Designing an antibody Fv against ParE

A helical surface that mixes small alanines, oily side chains and charges poses a chemical problem: a binder must cover the nonpolar parts without cutting the charges off from water or a partner. The target here, the plasmid stabilization system protein ParE from Desulfomicrobium, has such a surface. All structures and binding effects below are inferred by computation, and none is measured.

Target sequence: MLSIKWTPPARQDILEAAKHALEEDPAKAAKLAATIFKAVEQLALFPGSAPPGRIEGTRQLNLPKLPFVIVYKIGFTELHILRILHNSRHPGHQNVP

Starting design: VH: EVQLVESGGGLVQPGGSLRLSCVASGFTFSDYGMNWVRQAPGKGLEWLSYISSSGSNTYYADSVKGRFTISRDNAKNSMYLQMNSLRAEDTAVYYCVRLGLTSDPDFPLHLFDSWGQGTLVTVSS VL: DIVMTQSPLSLPVTPGEPASISCRSSQSPPEDEYIYPDWYLQKPGQSPQLLIYLNSYRASGVPDRFSGSGSGTDFTLKISRVEAEDVGVYYCMQFFYGLTFGQGTRLEIK

Modelled complex:
Amino acid sequence: MLSIKWTPPARQDILEAAKHALEEDPAKAAKLAATIFKAVEQLALFPGSAPPGRIEGTRQLNLPKLPFVIVYKIGFTELHILRILHNSRHPGHQNVP
Amino acid sequence: EVQLVESGGGLVQPGGSLRLSCVASGFTFSDYGMNWVRQAPGKGLEWLSYISSSGSNTYYADSVKGRFTISRDNAKNSMYLQMNSLRAEDTAVYYCVRLGLTSDPDFPLHLFDSWGQGTLVTVSS
Amino acid sequence: DIVMTQSPLSLPVTPGEPASISCRSSQSPPEDEYIYPDWYLQKPGQSPQLLIYLNSYRASGVPDRFSGSGSGTDFTLKISRVEAEDVGVYYCMQFFYGLTFGQGTRLEIK
Repeated sequence: MLSIKWTPPARQDILEAAKHALEEDPAKAAKLAATIFKAVEQLALFPGSAPPGRIEGTRQLNLPKLPFVIVYKIGFTELHILRILHNSRHPGHQNVP
Repeated sequence: EVQLVESGGGLVQPGGSLRLSCVASGFTFSDYGMNWVRQAPGKGLEWLSYISSSGSNTYYADSVKGRFTISRDNAKNSMYLQMNSLRAEDTAVYYCVRLGLTSDPDFPLHLFDSWGQGTLVTVSS
Repeated sequence: DIVMTQSPLSLPVTPGEPASISCRSSQSPPEDEYIYPDWYLQKPGQSPQLLIYLNSYRASGVPDRFSGSGSGTDFTLKISRVEAEDVGVYYCMQFFYGLTFGQGTRLEIK
């Protein structure tokens, strides 16, 4: 099982998603957090389970019930979470370099 | 350092009204949703109300819906609870509680991560 | 709304021994959704403090003798070795379907 490392951009992505969810409904913020952390834990156990991303060496996991994509990279001993992107009103958000 | 200071508690007769205040410091108040939670003497915790960071969305427990009104003034770093039609069962310590966004770099969202010291409301004839 | 039911309500423990507190939700979540409770400790004369969030993550500064586990409707807080400073009332809480606390479990040293 790989150790999980959150990059600064990924941490900022979560903060922005959580703030948006909290403006609507605190239960949405709680469900968002639970879903993202659960998915990342599963990726630490099965790092190759998501398809390759557009940039060599990255992978992308689409979350089944949320409009978010986890962009990550498999290191030697670590799983690097690079971005948490919203499928939102900005069609380019899913195209991480 | 995060600080939440409640005030406005006191003795009030049944049917009366009271307004609680919570003054926040040590963080950007306008970035956080806020809550009121109460604890009757010798009893457990009861969540009462939530207000979003902008103040645009509010939620209430059924026990206080229609009687209590939560509000905030972000320019004054303050949150309020207007309590009307008070009953003996509203006797409790009332806590101001910050919701959700923590300075913890490993998890940016914690429920109820900072609590005030509370203000006592006693509703008695 | 979901009722969170704790057991036991009173828990006398010998120092150095383990302790276990149960929290059960009154409803199962919809398919593909989950309830992950938070746990709070209220020490005598103090405001509550967060111990465990999302069922199993320790809050900053919480000793590793505290752990949370469970799934579905049944959740458990464990203390591997109880110390004198662990005395207080423990609450589970859920934020997914309304906001509700358990009744509390009073942990005491016997």

Binder residues are marked VH or VL, and all others belong to the target. Numbering runs sequentially along each chain, without an antibody numbering scheme. The starting design has no reliably modelled position on ParE. Each step applies its edits together to the running best and is compared with it.

Problem 1. What follows from D to S at VH position 106 (CDR-H3) and F to L at VL position 96 (CDR-L3)?

Solution. Predicted stability is about unchanged, and the start remains the running best. Removing a charge and an aromatic ring leaves the placement uncertain, so there are no dependable contacts to compare.

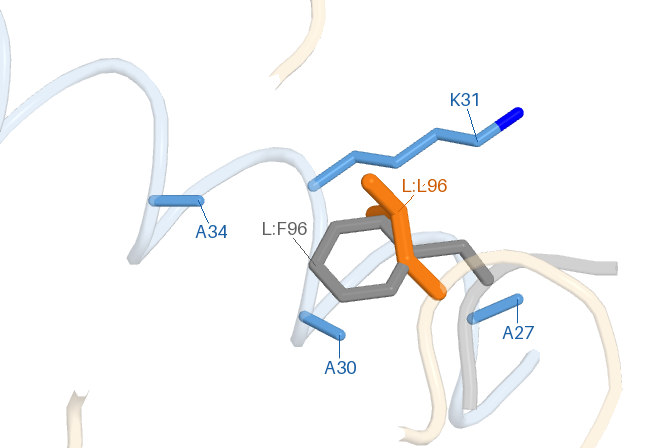
F to L at VL position 96 near target A27, A30, K31 and A34, with the old side chain gray, the new one orange and target residues blue. In every panel, a dashed line is a polar contact in that particular model; a bond that most other predictions lack is treated as absent in the text.

Problem 2. How does the design fare with D to E at VH position 31 (CDR-H1) and L to K at VL position 54 (CDR-L2)?

Solution. The pair is predicted to destabilize the complex and is dropped. One edit lengthens an acid and the other adds a positive charge, but without a settled pose, contacts cannot explain the loss.

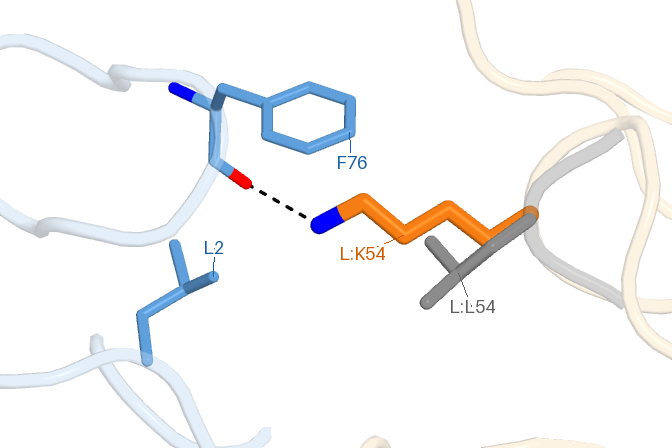
L to K at VL position 54 near target L2 and F76, with the old binder laid onto the new pose.

Problem 3. What about S to F at VH position 52 (CDR-H2) with L to F at VL position 54?

Solution. These edits, too, are predicted to destabilize the complex and are discarded. The added rings offer more nonpolar surface, yet no trustworthy pose emerges.

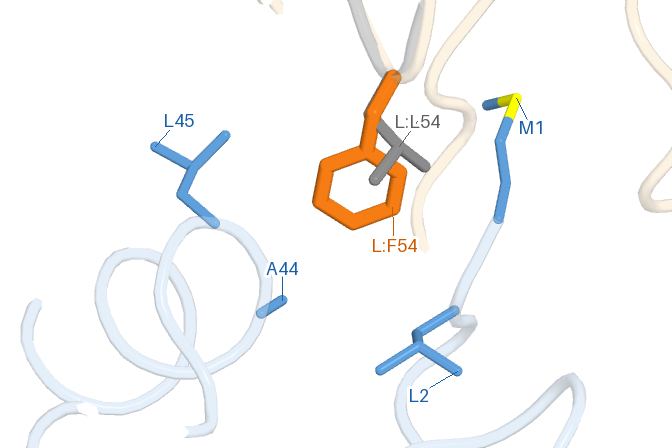
L to F at VL position 54 near target M1, L2, A44 and L45, with the old binder laid onto the new pose.

Problem 4. What happens with P to L at VH position 108 (CDR-H3) and L to D at VL position 54?

Solution. The prediction is a destabilized complex, so the start stays. Losing proline may loosen the loop, and aspartate is costly to bury, but the pose is too uncertain to support either explanation.

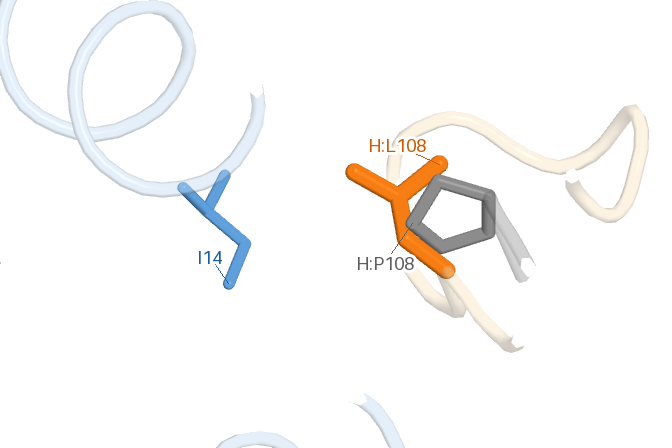
P to L at VH position 108 near target I14, with the old binder laid onto the new pose.

Problem 5. What comes of Y to R at VH position 59 (CDR-H2) and L to V at VH position 109 (CDR-H3)?

Solution. Together they are predicted to stabilize the complex, and they become part of the running best. A credible pose now appears. VH R59 forms a salt bridge with target D25 and a hydrogen bond to the backbone of E24, while VH V109 only grazes A33. A long, positive side chain suits the acidic run from E23 to D25, so arginine is the likelier cause, though it is not tested alone.

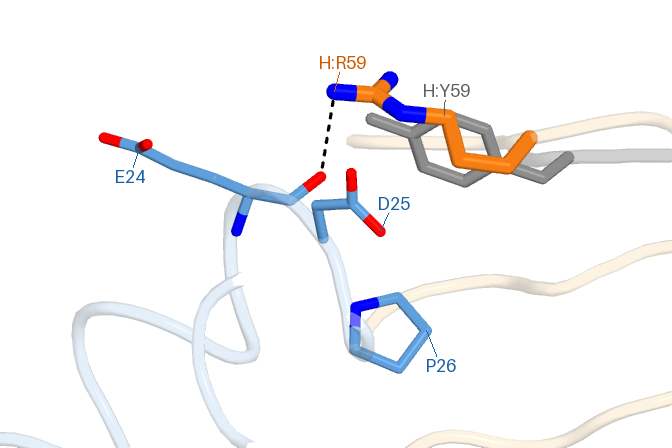
Y to R at VH position 59, with target E24, D25 and P26.

Problem 6. What is the effect of Y to W at VH position 50 (CDR-H2) and V to W at VH position 109?

Solution. This step is predicted to stabilize the complex, and both edits are kept. VH Y50 lay against target P26 and hydrogen-bonded to the backbone of L22. VH W50 gives up that bond but spreads across E23 to P26. VH W109 rests on A33 and A34, whose small side chains leave room for a broad ring. VH S56 also gains a hydrogen bond to E23. The wider coverage plausibly outweighs the contacts lost by VH N57, VL E31 and VL F95.

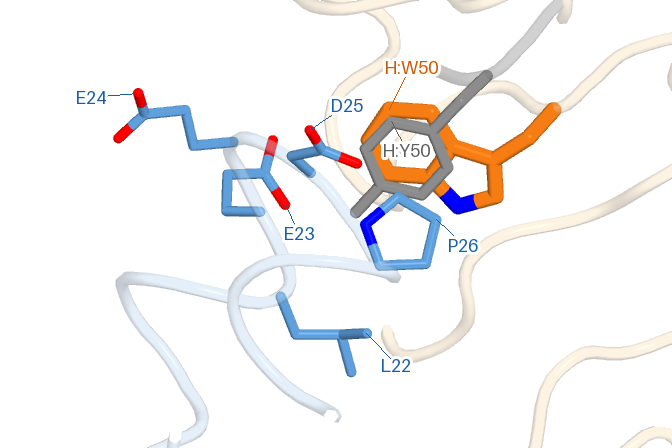
Y to W at VH position 50, with target L22 through P26.

Problem 7. How do R to Y at VH position 59 and Y to S at VL position 36 (CDR-L1) compare?

Solution. They are predicted to destabilize the complex greatly and are set aside. VH Y59 makes no lasting contact, forfeiting arginine's bonds to target E24 and D25, and VH W50 slips off E23 and E24. VL Y36 covered A34 and F37 and hydrogen-bonded to E41, whereas serine scarcely reaches A34. New contacts, including a salt bridge from VL E33 to K31, apparently cannot offset weakening both areas.

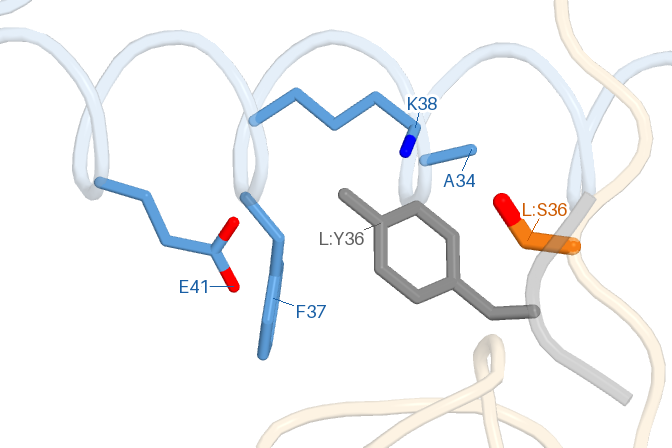
Y to S at VL position 36, with target A34, F37, K38 and E41.

Problem 8. Where do W to S at VH position 109 and Y to E at VL position 34 (CDR-L1) lead?

Solution. A destabilized complex is predicted, and neither edit is kept. Serine loses the tryptophan's hold on target A33 and A34, probably leaving a gap. VL E34 lies against K38 as tyrosine did, but forms no salt bridge despite the opposite charges. VH H110 picks up A18, while VL Y36 loses its hydrogen bond to E41.

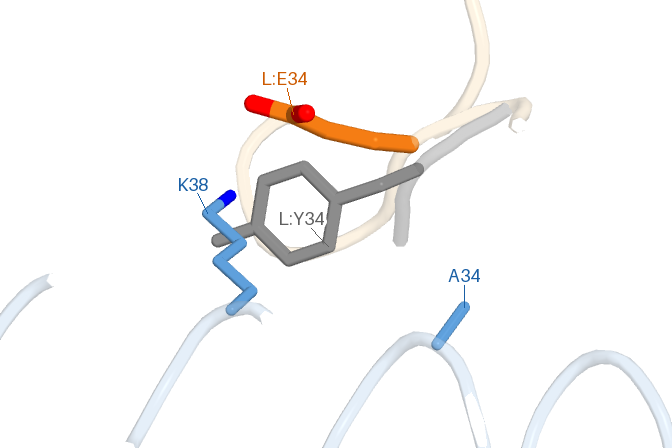
Y to E at VL position 34, with target A34 and K38.

Problem 9. What results from P to E at VH position 105 (CDR-H3) and E to W at VL position 33 (CDR-L1)?

Solution. The edits are predicted to stabilize the complex greatly, and both carry forward. VL E33 only brushed target K31, while tryptophan packs against it, as suits the long hydrocarbon stem of lysine. VH P105 had a backbone hydrogen bond to R11. Its replacement has no persistent contact, but the backbones of VH T102 and S103 now bond to R11, suggesting that the loop resettles without proline. Backbone bonds from VH S53 and S54 to E23 are lost. Either edit, or both, could account for the gain.

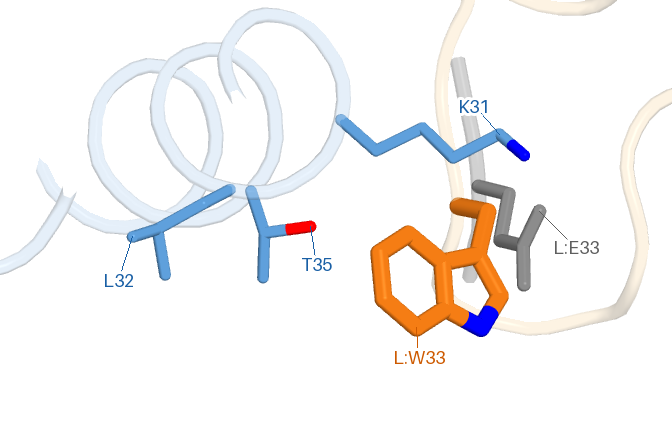
E to W at VL position 33, with target K31, L32 and T35.

Problem 10. What do S to M at VH position 56 (CDR-H2) and S to I at VH position 103 (CDR-H3) do?

Solution. They are predicted to destabilize the complex, so the running best stands. Methionine lacks the hydroxyl that bonded to target E23 and hardly meets that residue. VH I103 keeps the bond to R11, which uses the backbone. The lost hydroxyl is the more evident cost, despite new packing of VL F96 on A30 and A34.

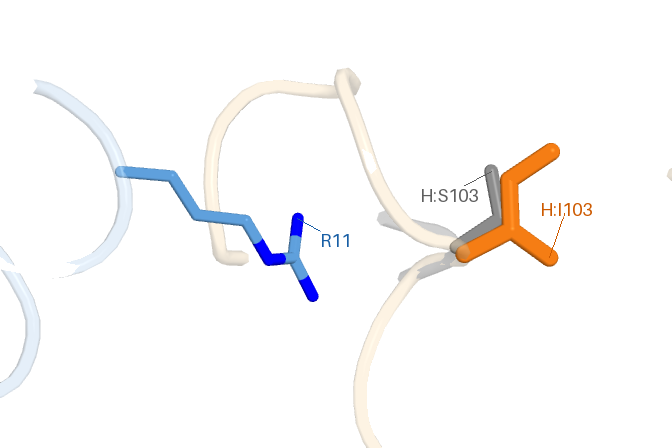
S to I at VH position 103, with target R11.

Problem 11. What follows from W to Y at VH position 50 and F to L at VH position 107 (CDR-H3)?

Solution. Strong destabilization of the complex is predicted, and the pair is rejected. VH Y50 regains its bond to the backbone of target L22 but packs only on P26. VH F107 spanned a nonpolar patch of W6, I14, A33 and F37, of which leucine reaches just F37. The bonds from VH T102 and S103 to R11 also disappear. Both smaller side chains cover less, which probably outweighs scattered gains by VL.

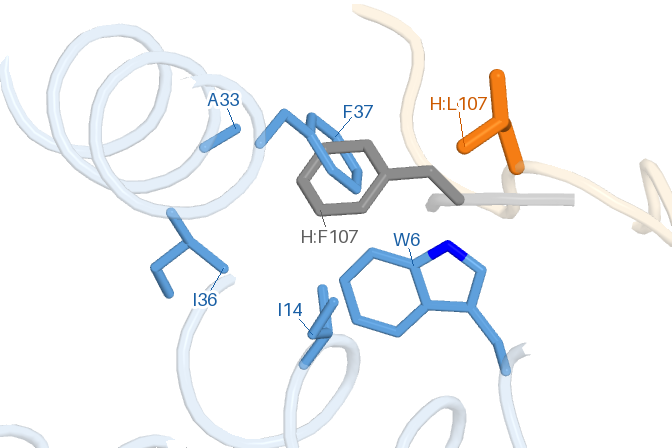
F to L at VH position 107, with target W6, I14, A33, I36 and F37.

Problem 12. How does the design respond to S to Y at VH position 52 and L to Q at VL position 54?

Solution. The pair is predicted to destabilize the complex severely and is dropped. VH S52 sat against target E23 and hydrogen-bonded to it, and VL L54 packed on F37. The variant has no reliable pose. Tyrosine may crowd E23, and glutamine may suit F37 poorly, but neither idea can be checked against contacts.

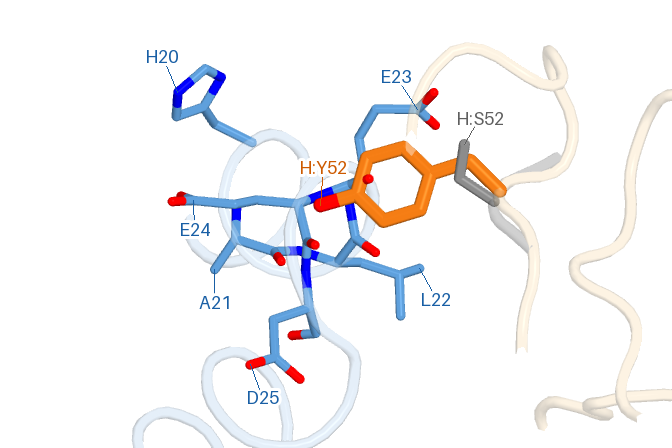
S to Y at VH position 52 near target H20 through D25, with the variant laid onto the earlier design's pose.

Problem 13. What happens with Y to I at VL position 36 and F to M at VL position 96?

Solution. Predicted stability hardly moves, and the running best is retained. VL I36 keeps target A34 and K38 but loses F37 and E41, hydrogen bond included. VL M96 preserves the packing and backbone bond at K31 and adds A30. VL Y34 and Y97 gain contacts with T35 and K31, respectively. Gains may balance losses, and the bond to E41 appears dispensable here.

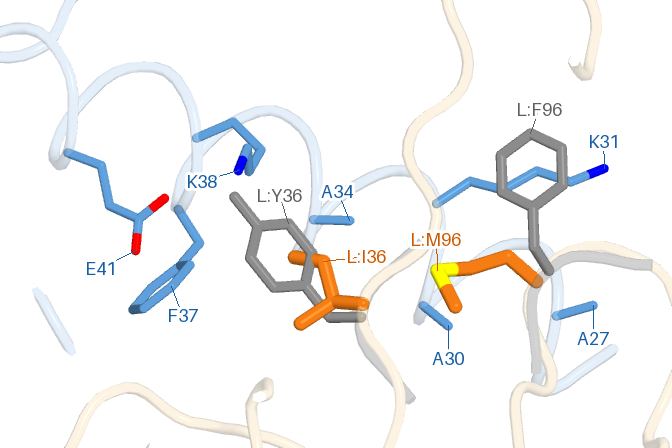
Y to I at VL position 36 and F to M at VL position 96, with target A27, A30, K31, A34, F37, K38 and E41.

Problem 14. What comes of F to M at VH position 107 and W to L at VL position 33?

Solution. This combination is predicted to destabilize the complex sharply and is discarded. Methionine holds target W6 and F37 but misses I14 and A33. VL L33 still meets K31, with a smaller surface, and VL Y36 loses F37 and E41 as VH gains contacts elsewhere. As in step 11, the ring at VH 107 seems hard to replace, although both steps also remove a tryptophan.

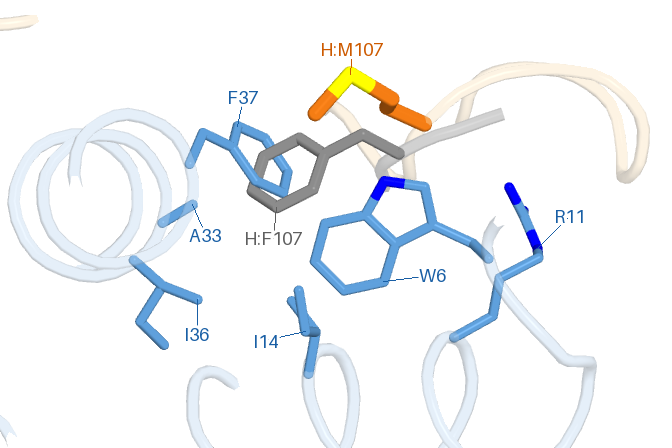
F to M at VH position 107, with target W6, R11, I14, A33, I36 and F37.

Problem 15. What is the effect of N to H at VH position 57 (CDR-H2) and F to D at VL position 96?

Solution. The complex is predicted to be about as stable as before, and the edits are not adopted. Histidine reproduces asparagine's packing on target E23 and E24 and its bond to the E23 backbone. VL D96 loses the hold on K31, while VL Y34 gains T35. The small net effect suggests that VL 96 contributes little.

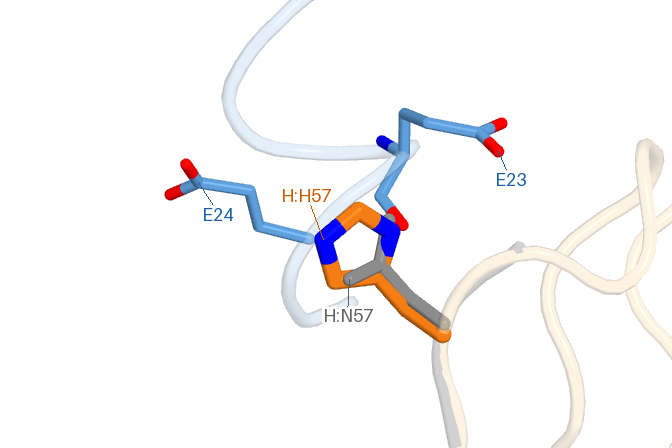
N to H at VH position 57, with target E23 and E24.

The overall best comes from step 9 and carries VH W50, R59, E105 and W109 with VL W33. It has a confidently modelled interface and is predicted to form a far more stable complex than the start.

Final design: VH: EVQLVESGGGLVQPGGSLRLSCVASGFTFSDYGMNWVRQAPGKGLEWLSWISSSGSNTRYADSVKGRFTISRDNAKNSMYLQMNSLRAEDTAVYYCVRLGLTSDEDFPWHLFDSWGQGTLVTVSS VL: DIVMTQSPLSLPVTPGEPASISCRSSQSPPEDWYIYPDWYLQKPGQSPQLLIYLNSYRASGVPDRFSGSGSGTDFTLKISRVEAEDVGVYYCMQFFYGLTFGQGTRLEIK

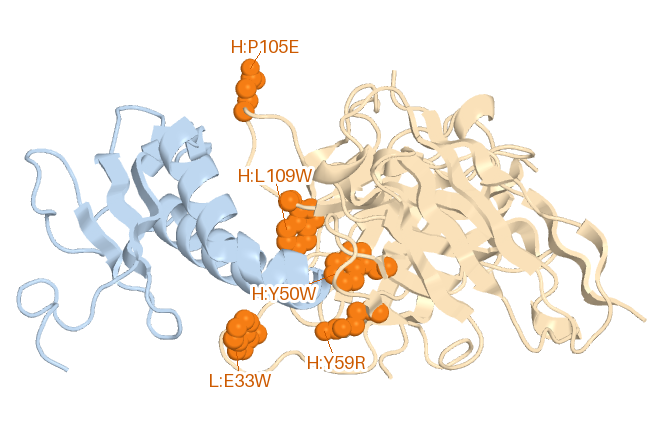
The whole final complex, with the target pale blue, the binder pale orange and side chains that differ from the start as orange spheres.

The predictions favor polar partners at the target's acidic turn and broad rings on its helical face, though paired edits leave individual contributions uncertain. At the turn, they favor VH R59 opposite D25, VH W50 across E23 to P26, and small hydroxyl side chains at VH 52, 53, 54 and 56 around E23. On the helices, they favor VH F107 in the patch formed by W6, I14, A33 and F37, VH W109 over A30, A33 and A34, and VL W33 along K31. Target R11 is held by the CDR-H3 backbone and a salt bridge from VH D104.

VH 57 and VL 96 look tolerant, and VL 36 accepts isoleucine alongside VL M96. The predictions argue against shrinking the rings at VH 50, 107 and 109 or VL 33, removing the charge at VH 59, and putting bulky groups in place of the serines beside E23. They also favor leaving leucine at VL 54 against F37, since every step that replaces it fares worse.